Substitutions in a minibinder against a Streptomyces tail terminator

The starting design is a 63-residue, three-helix minibinder that rests its second and third helices on strands and neighboring loops of its target, the tail terminator from Streptomyces. Every complex described here is a model, so all binding outcomes are predicted rather than measured.

Target sequence: MTAYLLPDSEAIVIEAVGVYLDKEFGVKPTIRVAMPNDWYDLFPLVMIRKSSGTARDSNHLDAGVFTVHAFHNSRREASLLARQVRASLKAACTERFRSKSEPGNPGLSHFKEVTGPLYSPGDTQLNHPDVHRFVASYIVHSHR

Starting design: SGERARALRALTQEAAREVRQKAGSLDDLADIVQKWQPIFEARGFTDDFPPVVFELIEAFDNR

Here is the predicted structure of the unmutated complex.
């Protein structure tokens, strides 16, 4: 096979985080890849976006940087949510999570922290005093 | 504009230069970001560091 289509790594990561948040912590936040129009009404909210699209050291792997935004109505709850997402994503990678929703059941394998959760309330989308956000970035590998 | 903004920009540019010169992989990028985080914090830029991380990722993508 001379052409190879790497799987949708954002979709796999979103699915893994949802599964592991529920399994490990019994929590089911709204999880999105972009800020929805009614985002205030969706807290607890996790927004995960691939922030680097270049995999320089892989032949058959998609290595990406994923930025996690954890939103809640208090700083303490946003911090907890962010730490639960970190733990969930790390566990999914360690346990070699396989997607049930993506064709070919692609998996996750590598986890490396770029930064842990940092309080970042100053996003241009955060104009309300009861909105709190933590931001973190992680390297995750995905493969078929 | 102000002295603080110039200091932050200069520190960010120094970190970005290290990324462009030394990061051969995403794991190298992560190690460099982790090296620089306490340097930014020590200079009083703790709350400014999350946007800096995005600039360092861009520096990696553009090297």
């Amino acid at each position: 096979m001379t052409a190879y289509l790497l799987p949708d790594s954002e979709a796999i990561v979103i699915e893994a985080v949802g599964v592991y948040l529920d399994k490990e912590f019994g929590v089911k936040p709204t999880i999105r890849v972009a800020m929805p129009n009614d985002w205030y009404d969706l807290f607890p909210l996790v927004m995960i976006r691939k922030s680097s699209g270049t995999a320089r050291d892989s032949n058959h792997l998609d290595a990406g940087v994923f930025t996690v935004h954890a939103f809640h109505n208090s700083r303490r709850e946003a911090s907890l949510l962010a730490r639960q997402v970190r733990a969930s994503l790390k566990a999914a990678c360690t346990e070699r999570f396989r997607s049930k929703s993506e064709p070919g059941n692609p998996g996750l394998s590598h986890f490396k922290e770029v930064t842990g959760p940092l309080y970042s309330p100053g996003d241009t989308q955060l104009n309300h005093p009861d909105v709190h956000r933590f931001v973190a970035s992680y390297i995750v590998h995905s493969h078929r | 504009s102000g002295e603080r903004a110039r200091a932050l920009r200069a520190l960010t540019q120094e970190a970005a230069r290290e990324v462009r010169q030394k990061a051969g992989s995403l794991d190298d990028l992560a190690d460099i970001v982790q090296k620089w985080q306490p340097i930014f914090e020590a200079r009083g830029f703790t709350d400014d560091f999350p946007p800096v991380v995005f600039e360092l990722i861009e520096a990696f993508d553009n090297r």

On helix 2 of the binder, Leu26 lies against target Ala63, Gly64, Val65 and Ile139, while Ala30 and Val33 cover target Val114. Asp27 hydrogen-bonds to target His110, Asp31 pairs with target Lys112, and Gln34 bonds to the backbone of target Glu113. On helix 3, Pro50 meets target Leu118 and Ser120, Phe54 meets target Thr67, and Asp61 bonds to target Ser52.

Each mutant is made from and compared with the parent sequence, the best design so far. Residues belong to the binder unless marked as the target's.

1. Problem: What does tyrosine in place of Asp27 do? Solution: Predicted binding is far weaker. Asp27 bonds to target His110 and leans on target Lys112. Tyrosine adds bulk and removes a negative charge beside that lysine, either of which may hurt, but the mutant cannot be placed reliably on the target.

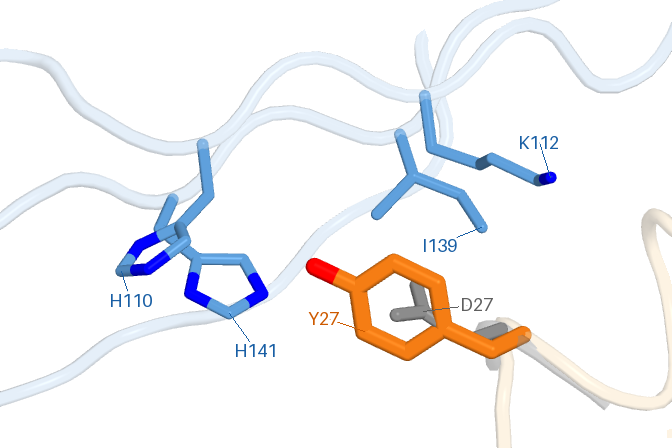
Tyrosine (orange, new) in place of Asp27 (gray, old), with target His110 and Lys112 among the residues in blue. Only one of the repeated predictions is pictured each time, with dashes for its possible hydrogen bonds; the text counts only contacts that most of the models share.

2. Problem: How does proline in place of Asp31 fare? Solution: Computed binding goes down. The salt bridge to target Lys112 disappears, and proline makes no lasting contact in return. Lacking a backbone amide hydrogen, it may also disturb helix 2.

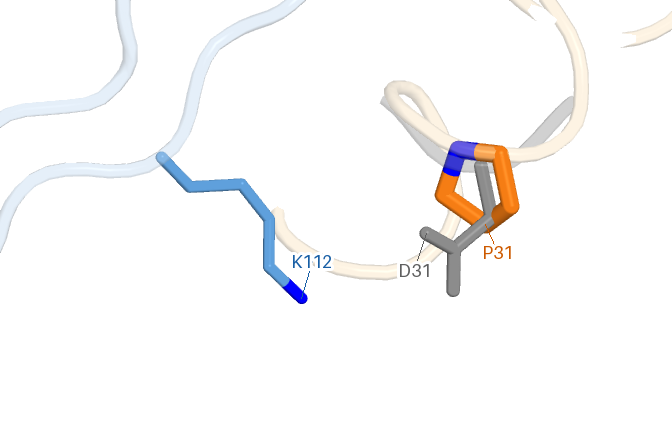
Proline in place of Asp31, with target Lys112.

3. Problem: What about asparagine in place of Asp27, glutamate in place of Asp31 and glutamine in place of Asn62? Solution: This mutant is expected to be a far weaker binder, and its position is uncertain. Asn62 has no stable contact to lose, so suspicion falls on the changed charge and reach beside target Lys112, though no substitution is isolated.

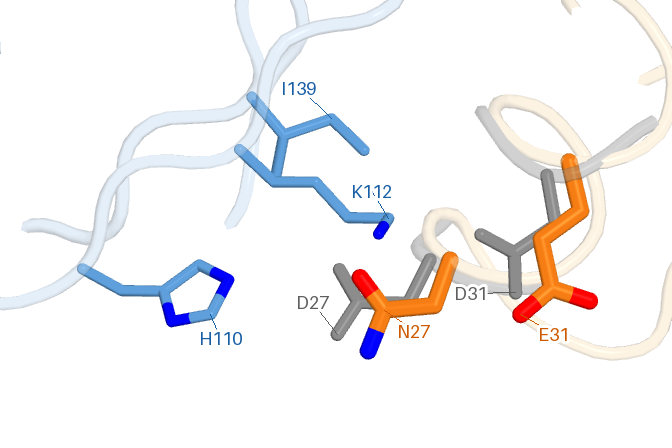
Asparagine in place of Asp27 and glutamate in place of Asp31, with target His110 and Lys112.

4. Problem: What follows from tyrosine in place of Phe60, late in helix 3? Solution: Predicted binding is stronger, and the mutant becomes the parent sequence. Phenylalanine only grazes target Arg56 and tyrosine holds no consistent contact, so the contacts leave the gain unexplained.

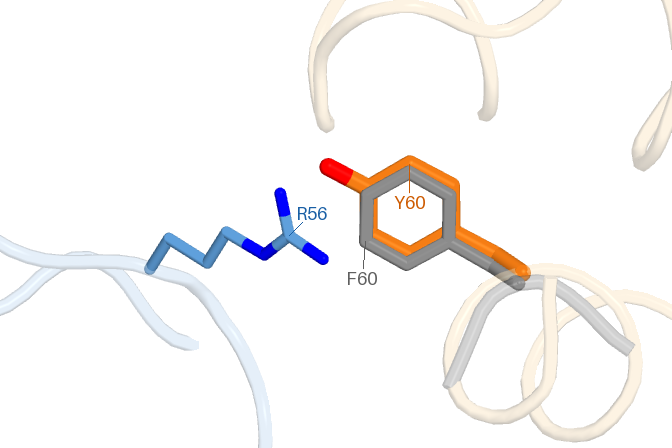
Tyrosine in place of Phe60, with target Arg56.

5. Problem: What happens with phenylalanine in place of Leu29, leucine in place of Gln37 and glutamate in place of Asp47? Solution: Computed binding goes up, and all three enter the parent sequence. Phe29 reaches target Val114, which Leu29 does not, and Glu47 newly brushes target Arg75 and loop residues Tyr119 to Pro121. Leu37, like the glutamine, skims target Thr115 and Leu118. Phe49 and Pro50 gain contact with target Leu118 and Val135 respectively, while Leu26 and Val53 lose target Val65 and Thr115. Better nonpolar packing may be responsible, but the credit belongs to the set.

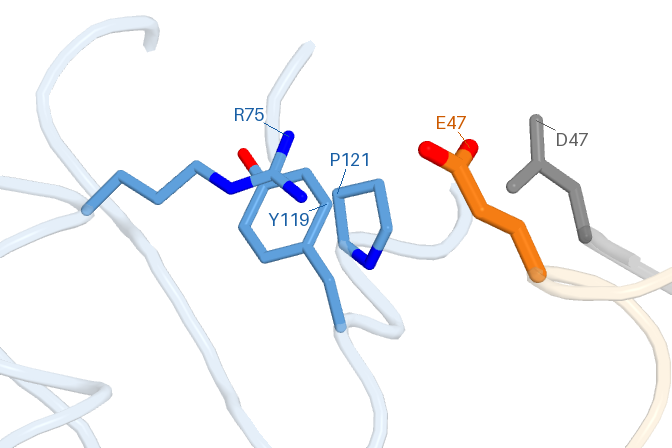
Glutamate in place of Asp47, with target Arg75, Tyr119 and Pro121.

6. Problem: How do valine in place of Leu26, glutamate in place of Ile57 and leucine in place of Asp61 fare together? Solution: The mutant is predicted to bind far more weakly, with no dependable placement. In the parent sequence, Leu26 contacts target Ala63 and Ile139, Ile57 target Ser52 and Val65, and Asp61 target Gly53. Shortening the leucine or bringing charge near target Val65 could spoil this largely nonpolar patch.

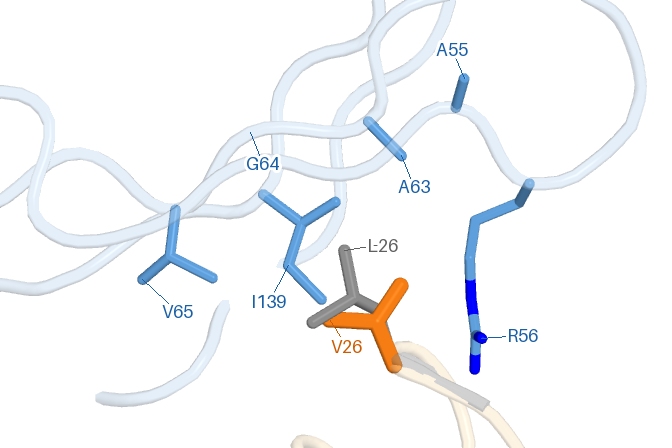
Valine in place of Leu26, with target Ala63, Val65 and Ile139.

7. Problem: What does leucine in place of Glu47 change? Solution: Predicted binding is weaker. Leucine settles against target Tyr119, and Leu37 gains packing with target Leu118, yet glutamate's light contacts with target Arg75, Ser120 and Pro121 vanish. A polar, negative side chain may suit this spot better than extra packing does.

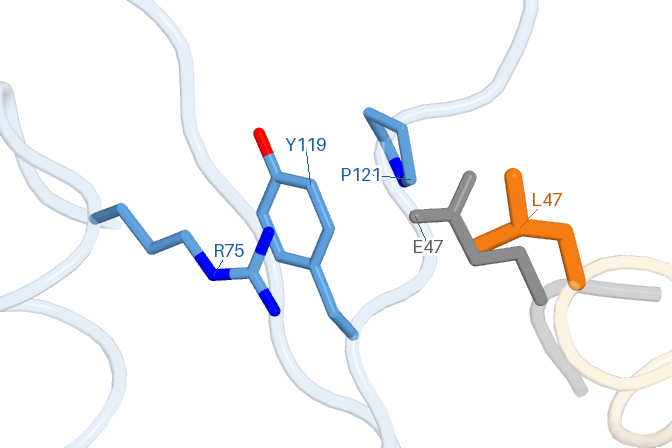
Leucine in place of Glu47, with target Arg75, Tyr119 and Pro121.

8. Problem: What comes of phenylalanine in place of Arg9? Solution: Computed binding is about the same, and the parent sequence stands. Neither side chain engages the target from this helix 1 position, which probably explains the indifference.

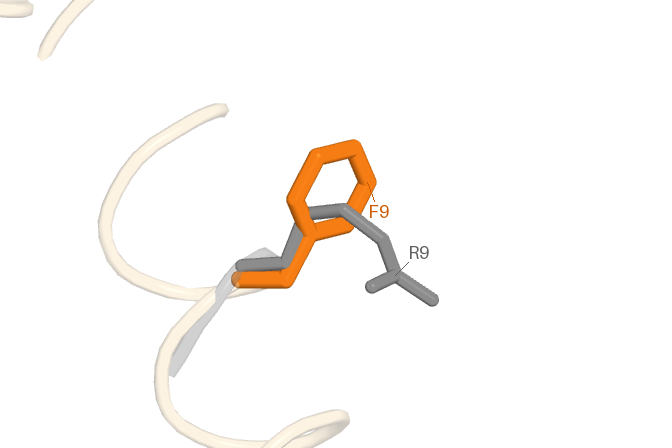
Phenylalanine in place of Arg9, with no target residue near enough to draw.

9. Problem: What about lysine in place of Val33, isoleucine in place of Pro50 and valine in place of Ile57? Solution: Computed binding drops steeply, and no trustworthy arrangement emerges. All three original residues provide packing: Val33 with target Val114, Pro50 with target Leu118, Ser120 and Val135, and Ile57 with target Ser52 and Val65. A charge against target Val114 and a poor fit at position 50 are both plausible causes.

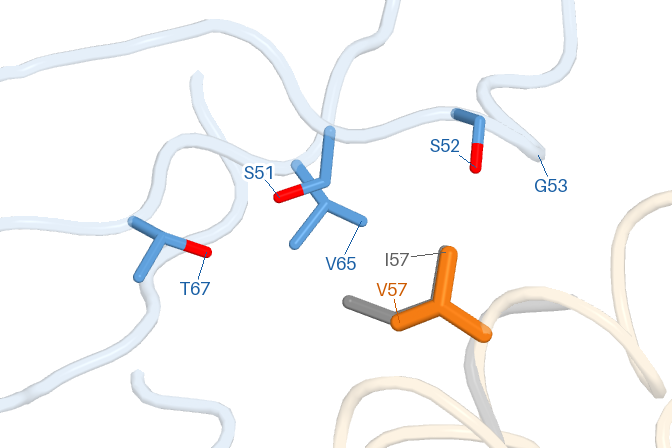
Valine in place of Ile57, laid onto the earlier design's pose, with target Ser52 and Val65.

10. Problem: What follows from leucine in place of Phe29, aspartate in place of Glu47 and alanine in place of Pro50? Solution: The mutant is expected to be a weaker binder. Position 29 trades target Val114 for a faint touch on target Val65, Asp47 loses the target loop, and Ala50 only grazes target Leu118 and Ser120. Val53 regains target Thr115, apparently too little to offset three smaller side chains.

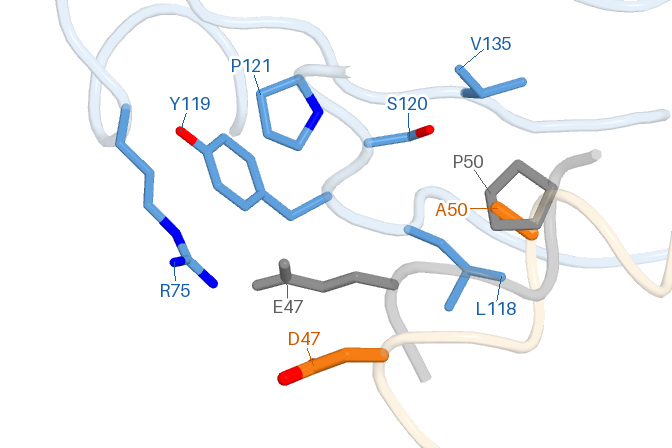
Alanine in place of Pro50 and aspartate in place of Glu47, with target Arg75, Leu118, Ser120 and Val135.

11. Problem: What happens with glutamate in place of Phe54, phenylalanine in place of Tyr60 and asparagine in place of Asp61? Solution: Predicted binding is essentially unchanged, so none is kept. Glu54 exchanges packing for a hydrogen bond at target Thr67. Position 61 moves from touching target Gly53 to bonding with target Ser52 and the backbone of target Ser51, while position 60 stays marginal. The new bonds may merely repay the cost of displacing water.

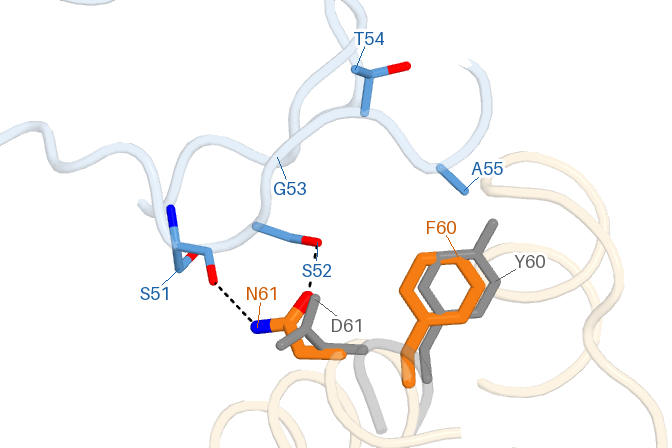
Asparagine in place of Asp61 and phenylalanine in place of Tyr60, with target Ser51, Ser52 and Gly53.

12. Problem: How does isoleucine in place of Glu55 fare? Solution: Computed binding holds roughly level, and Glu55 stays. Although helix 3 lies on the target, neither residue makes a persistent contact from this position.

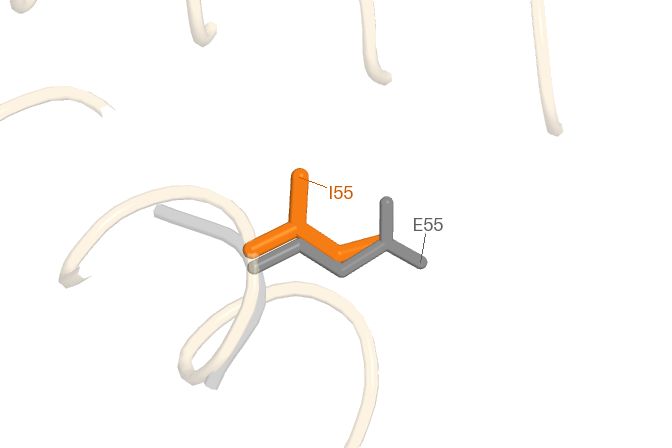
Isoleucine in place of Glu55, with no target residue close enough to show.

13. Problem: What does serine in place of Ile57 do? Solution: The mutant is predicted to bind about as tightly and is not kept. Packing against target Ser52 and Val65 gives way to glancing contact with target Ser51 and Ser52, and Phe54 loses target Thr67. A new backbone hydrogen bond between Glu47 and target Ser120 may compensate.

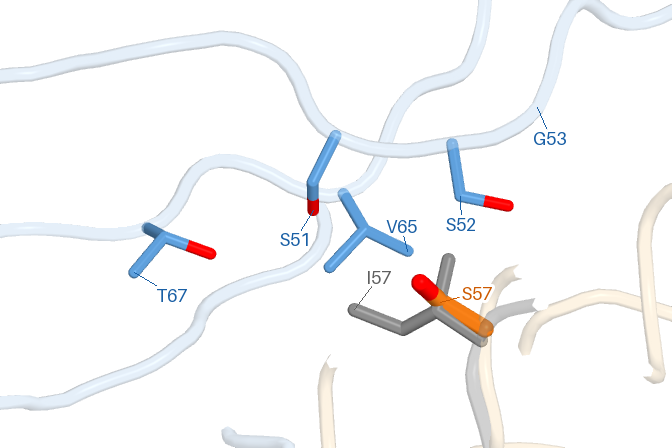
Serine in place of Ile57, with target Ser51, Ser52 and Val65.

14. Problem: What comes of leucine in place of Asp27, phenylalanine in place of Asp31 and isoleucine in place of Pro50? Solution: Predicted binding is far weaker, and the complex is too uncertain to read. Nonpolar side chains cannot reproduce the aspartates' bonds to target His110 and Lys112, a likely cost, and replacing the proline beside target Leu118 may add to it.

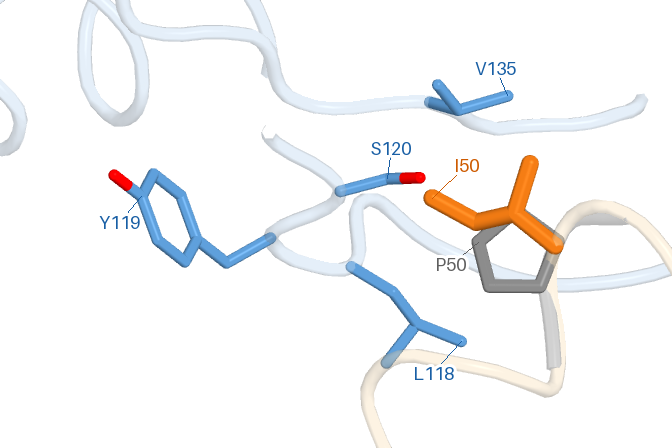
Isoleucine in place of Pro50, laid onto the earlier design's pose, with target Leu118, Ser120 and Val135.

15. Problem: What about valine in place of Ala30, threonine in place of Pro50 and glutamine in place of Pro51? Solution: Computed binding goes down sharply. Val30 keeps alanine's partners, target Lys112 and Val114, but Thr50 retains only target Val135, and position 51 remains out of contact. Asp31 loses its salt bridge to target Lys112, while Asp27 gains one but gives up its packing there and its bond to target His110. The larger valine may unsettle this network, although its effect is not isolated.

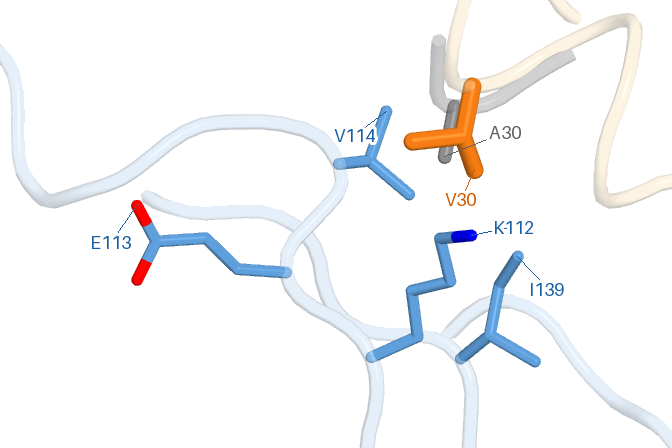
Valine in place of Ala30, with target Lys112 and Val114.

16. Problem: How do tyrosine in place of Asp27, leucine in place of Val33 and asparagine in place of Pro50 fare? Solution: A far weaker binder is expected, with no reliable orientation. The substitutions alter the partners of target His110, Val114 and Leu118 at once. Tyr27 alone suffices for a large predicted loss in mutant 1, so little can be concluded about the other two.

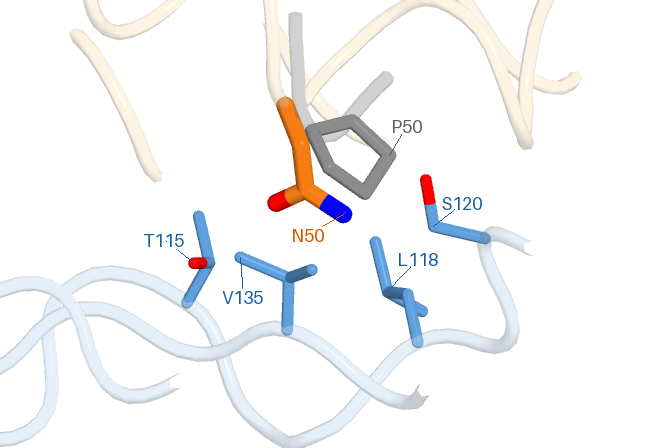
Asparagine in place of Pro50, with target Leu118, Ser120 and Val135.

17. Problem: What does tyrosine in place of Asp27 do alone in the current parent sequence? Solution: Again the mutant is predicted to bind far more weakly. Here tyrosine keeps aspartate's contacts with target His110 and Lys112 and adds a hydrogen bond to target His141, while Tyr60 gains target Thr54. These contacts do not explain the loss, which suggests that aspartate's charge or compactness matters.

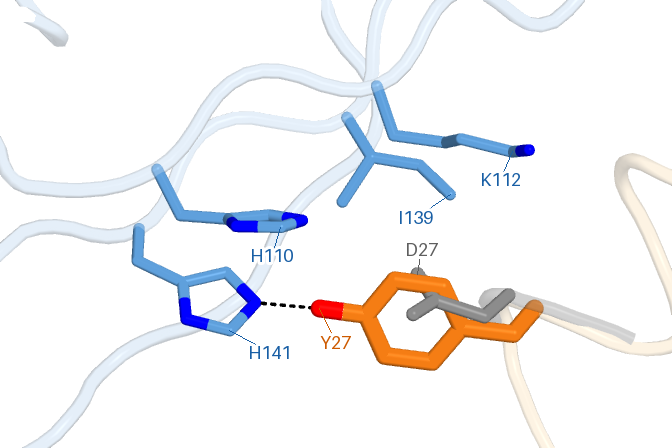
Tyrosine in place of Asp27, with target His110, Lys112 and His141.

18. Problem: What follows from glutamate in place of Asp27, glutamate in place of Gln34 and leucine in place of Glu58? Solution: Computed binding falls a long way. Glu27 preserves the contacts with target His110 and Lys112, and position 58 has none either way. The visible loss is Gln34's bond to the backbone of target Glu113, perhaps because glutamate cannot donate a hydrogen bond as an amide can. Extra length at position 27 may also contribute.

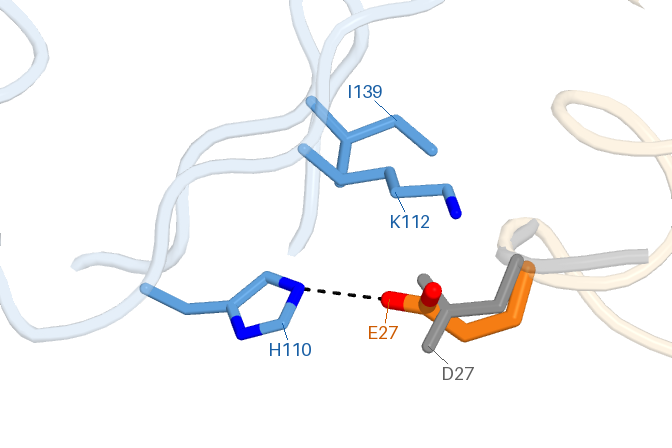
Glutamate in place of Asp27, with target His110 and Lys112.

19. Problem: What happens with glutamate in place of Phe54, methionine in place of Ile57 and histidine in place of Tyr60? Solution: The mutant is predicted to bind more tightly and becomes the parent sequence. Glu54 hydrogen-bonds to target Thr67 where phenylalanine only packs. Flexible Met57 keeps target Val65 and shifts from target Ser52 to Ser51, while His60 drops a faint contact with target Gly53. Leu26 recovers target Val65, and Glu47 gains a backbone hydrogen bond with target Ser120. Glu54 also appears in mutant 11 without a net gain, so the benefit may depend on the combination.

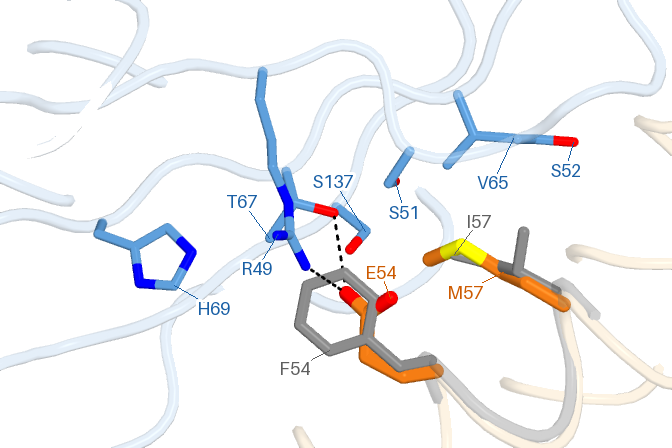
Methionine in place of Ile57 and glutamate in place of Phe54, with target Ser51, Val65 and Thr67.

Mutant 19 is the best design overall, with far stronger predicted binding than the start and a confidently modelled interface. It differs from the start by Phe29, Leu37, Glu47, Glu54, Met57 and His60.

Final design: SGERARALRALTQEAAREVRQKAGSLDDFADIVQKWLPIFEARGFTEDFPPVVEELMEAHDNR

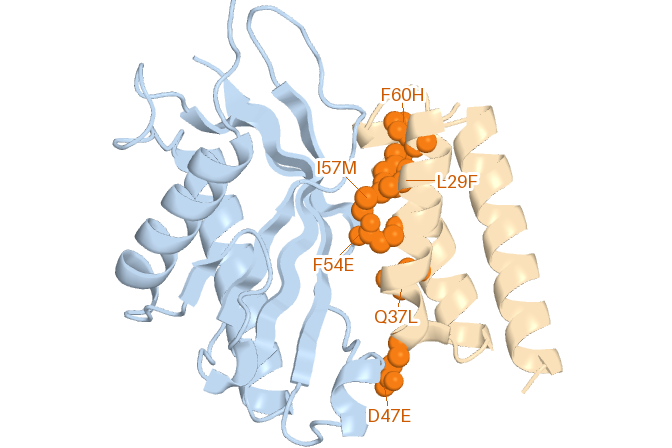
The whole final complex, with the target pale blue, the binder pale orange and side chains that differ from the start as orange spheres.

On helix 2, the predictions favor aspartates at 27 and 31 facing target His110 and Lys112, and probably glutamine at 34 for the backbone of target Glu113. Beside these they favor nonpolar cover: Leu26 against target Val65 and Ile139, and Phe29, a small Ala30 and Val33 around target Val114. Leu37, Phe49 and Pro50 extend that cover over target Leu118. Support for these nonpolar choices comes from contacts and grouped substitutions, so it is less direct.

On helix 3, the predictions favor glutamate at 47 by the target's Tyr119 loop, and the combination of Glu54, Met57 and His60, although position 57 also tolerates serine. Positions 9 and 55 appear permissive. The models argue against tyrosine at 27, proline at 31 and leucine at 47, and every mutant that replaces Pro50, always alongside other substitutions, has weaker predicted binding. Added contacts alone are no guarantee that computed binding goes up.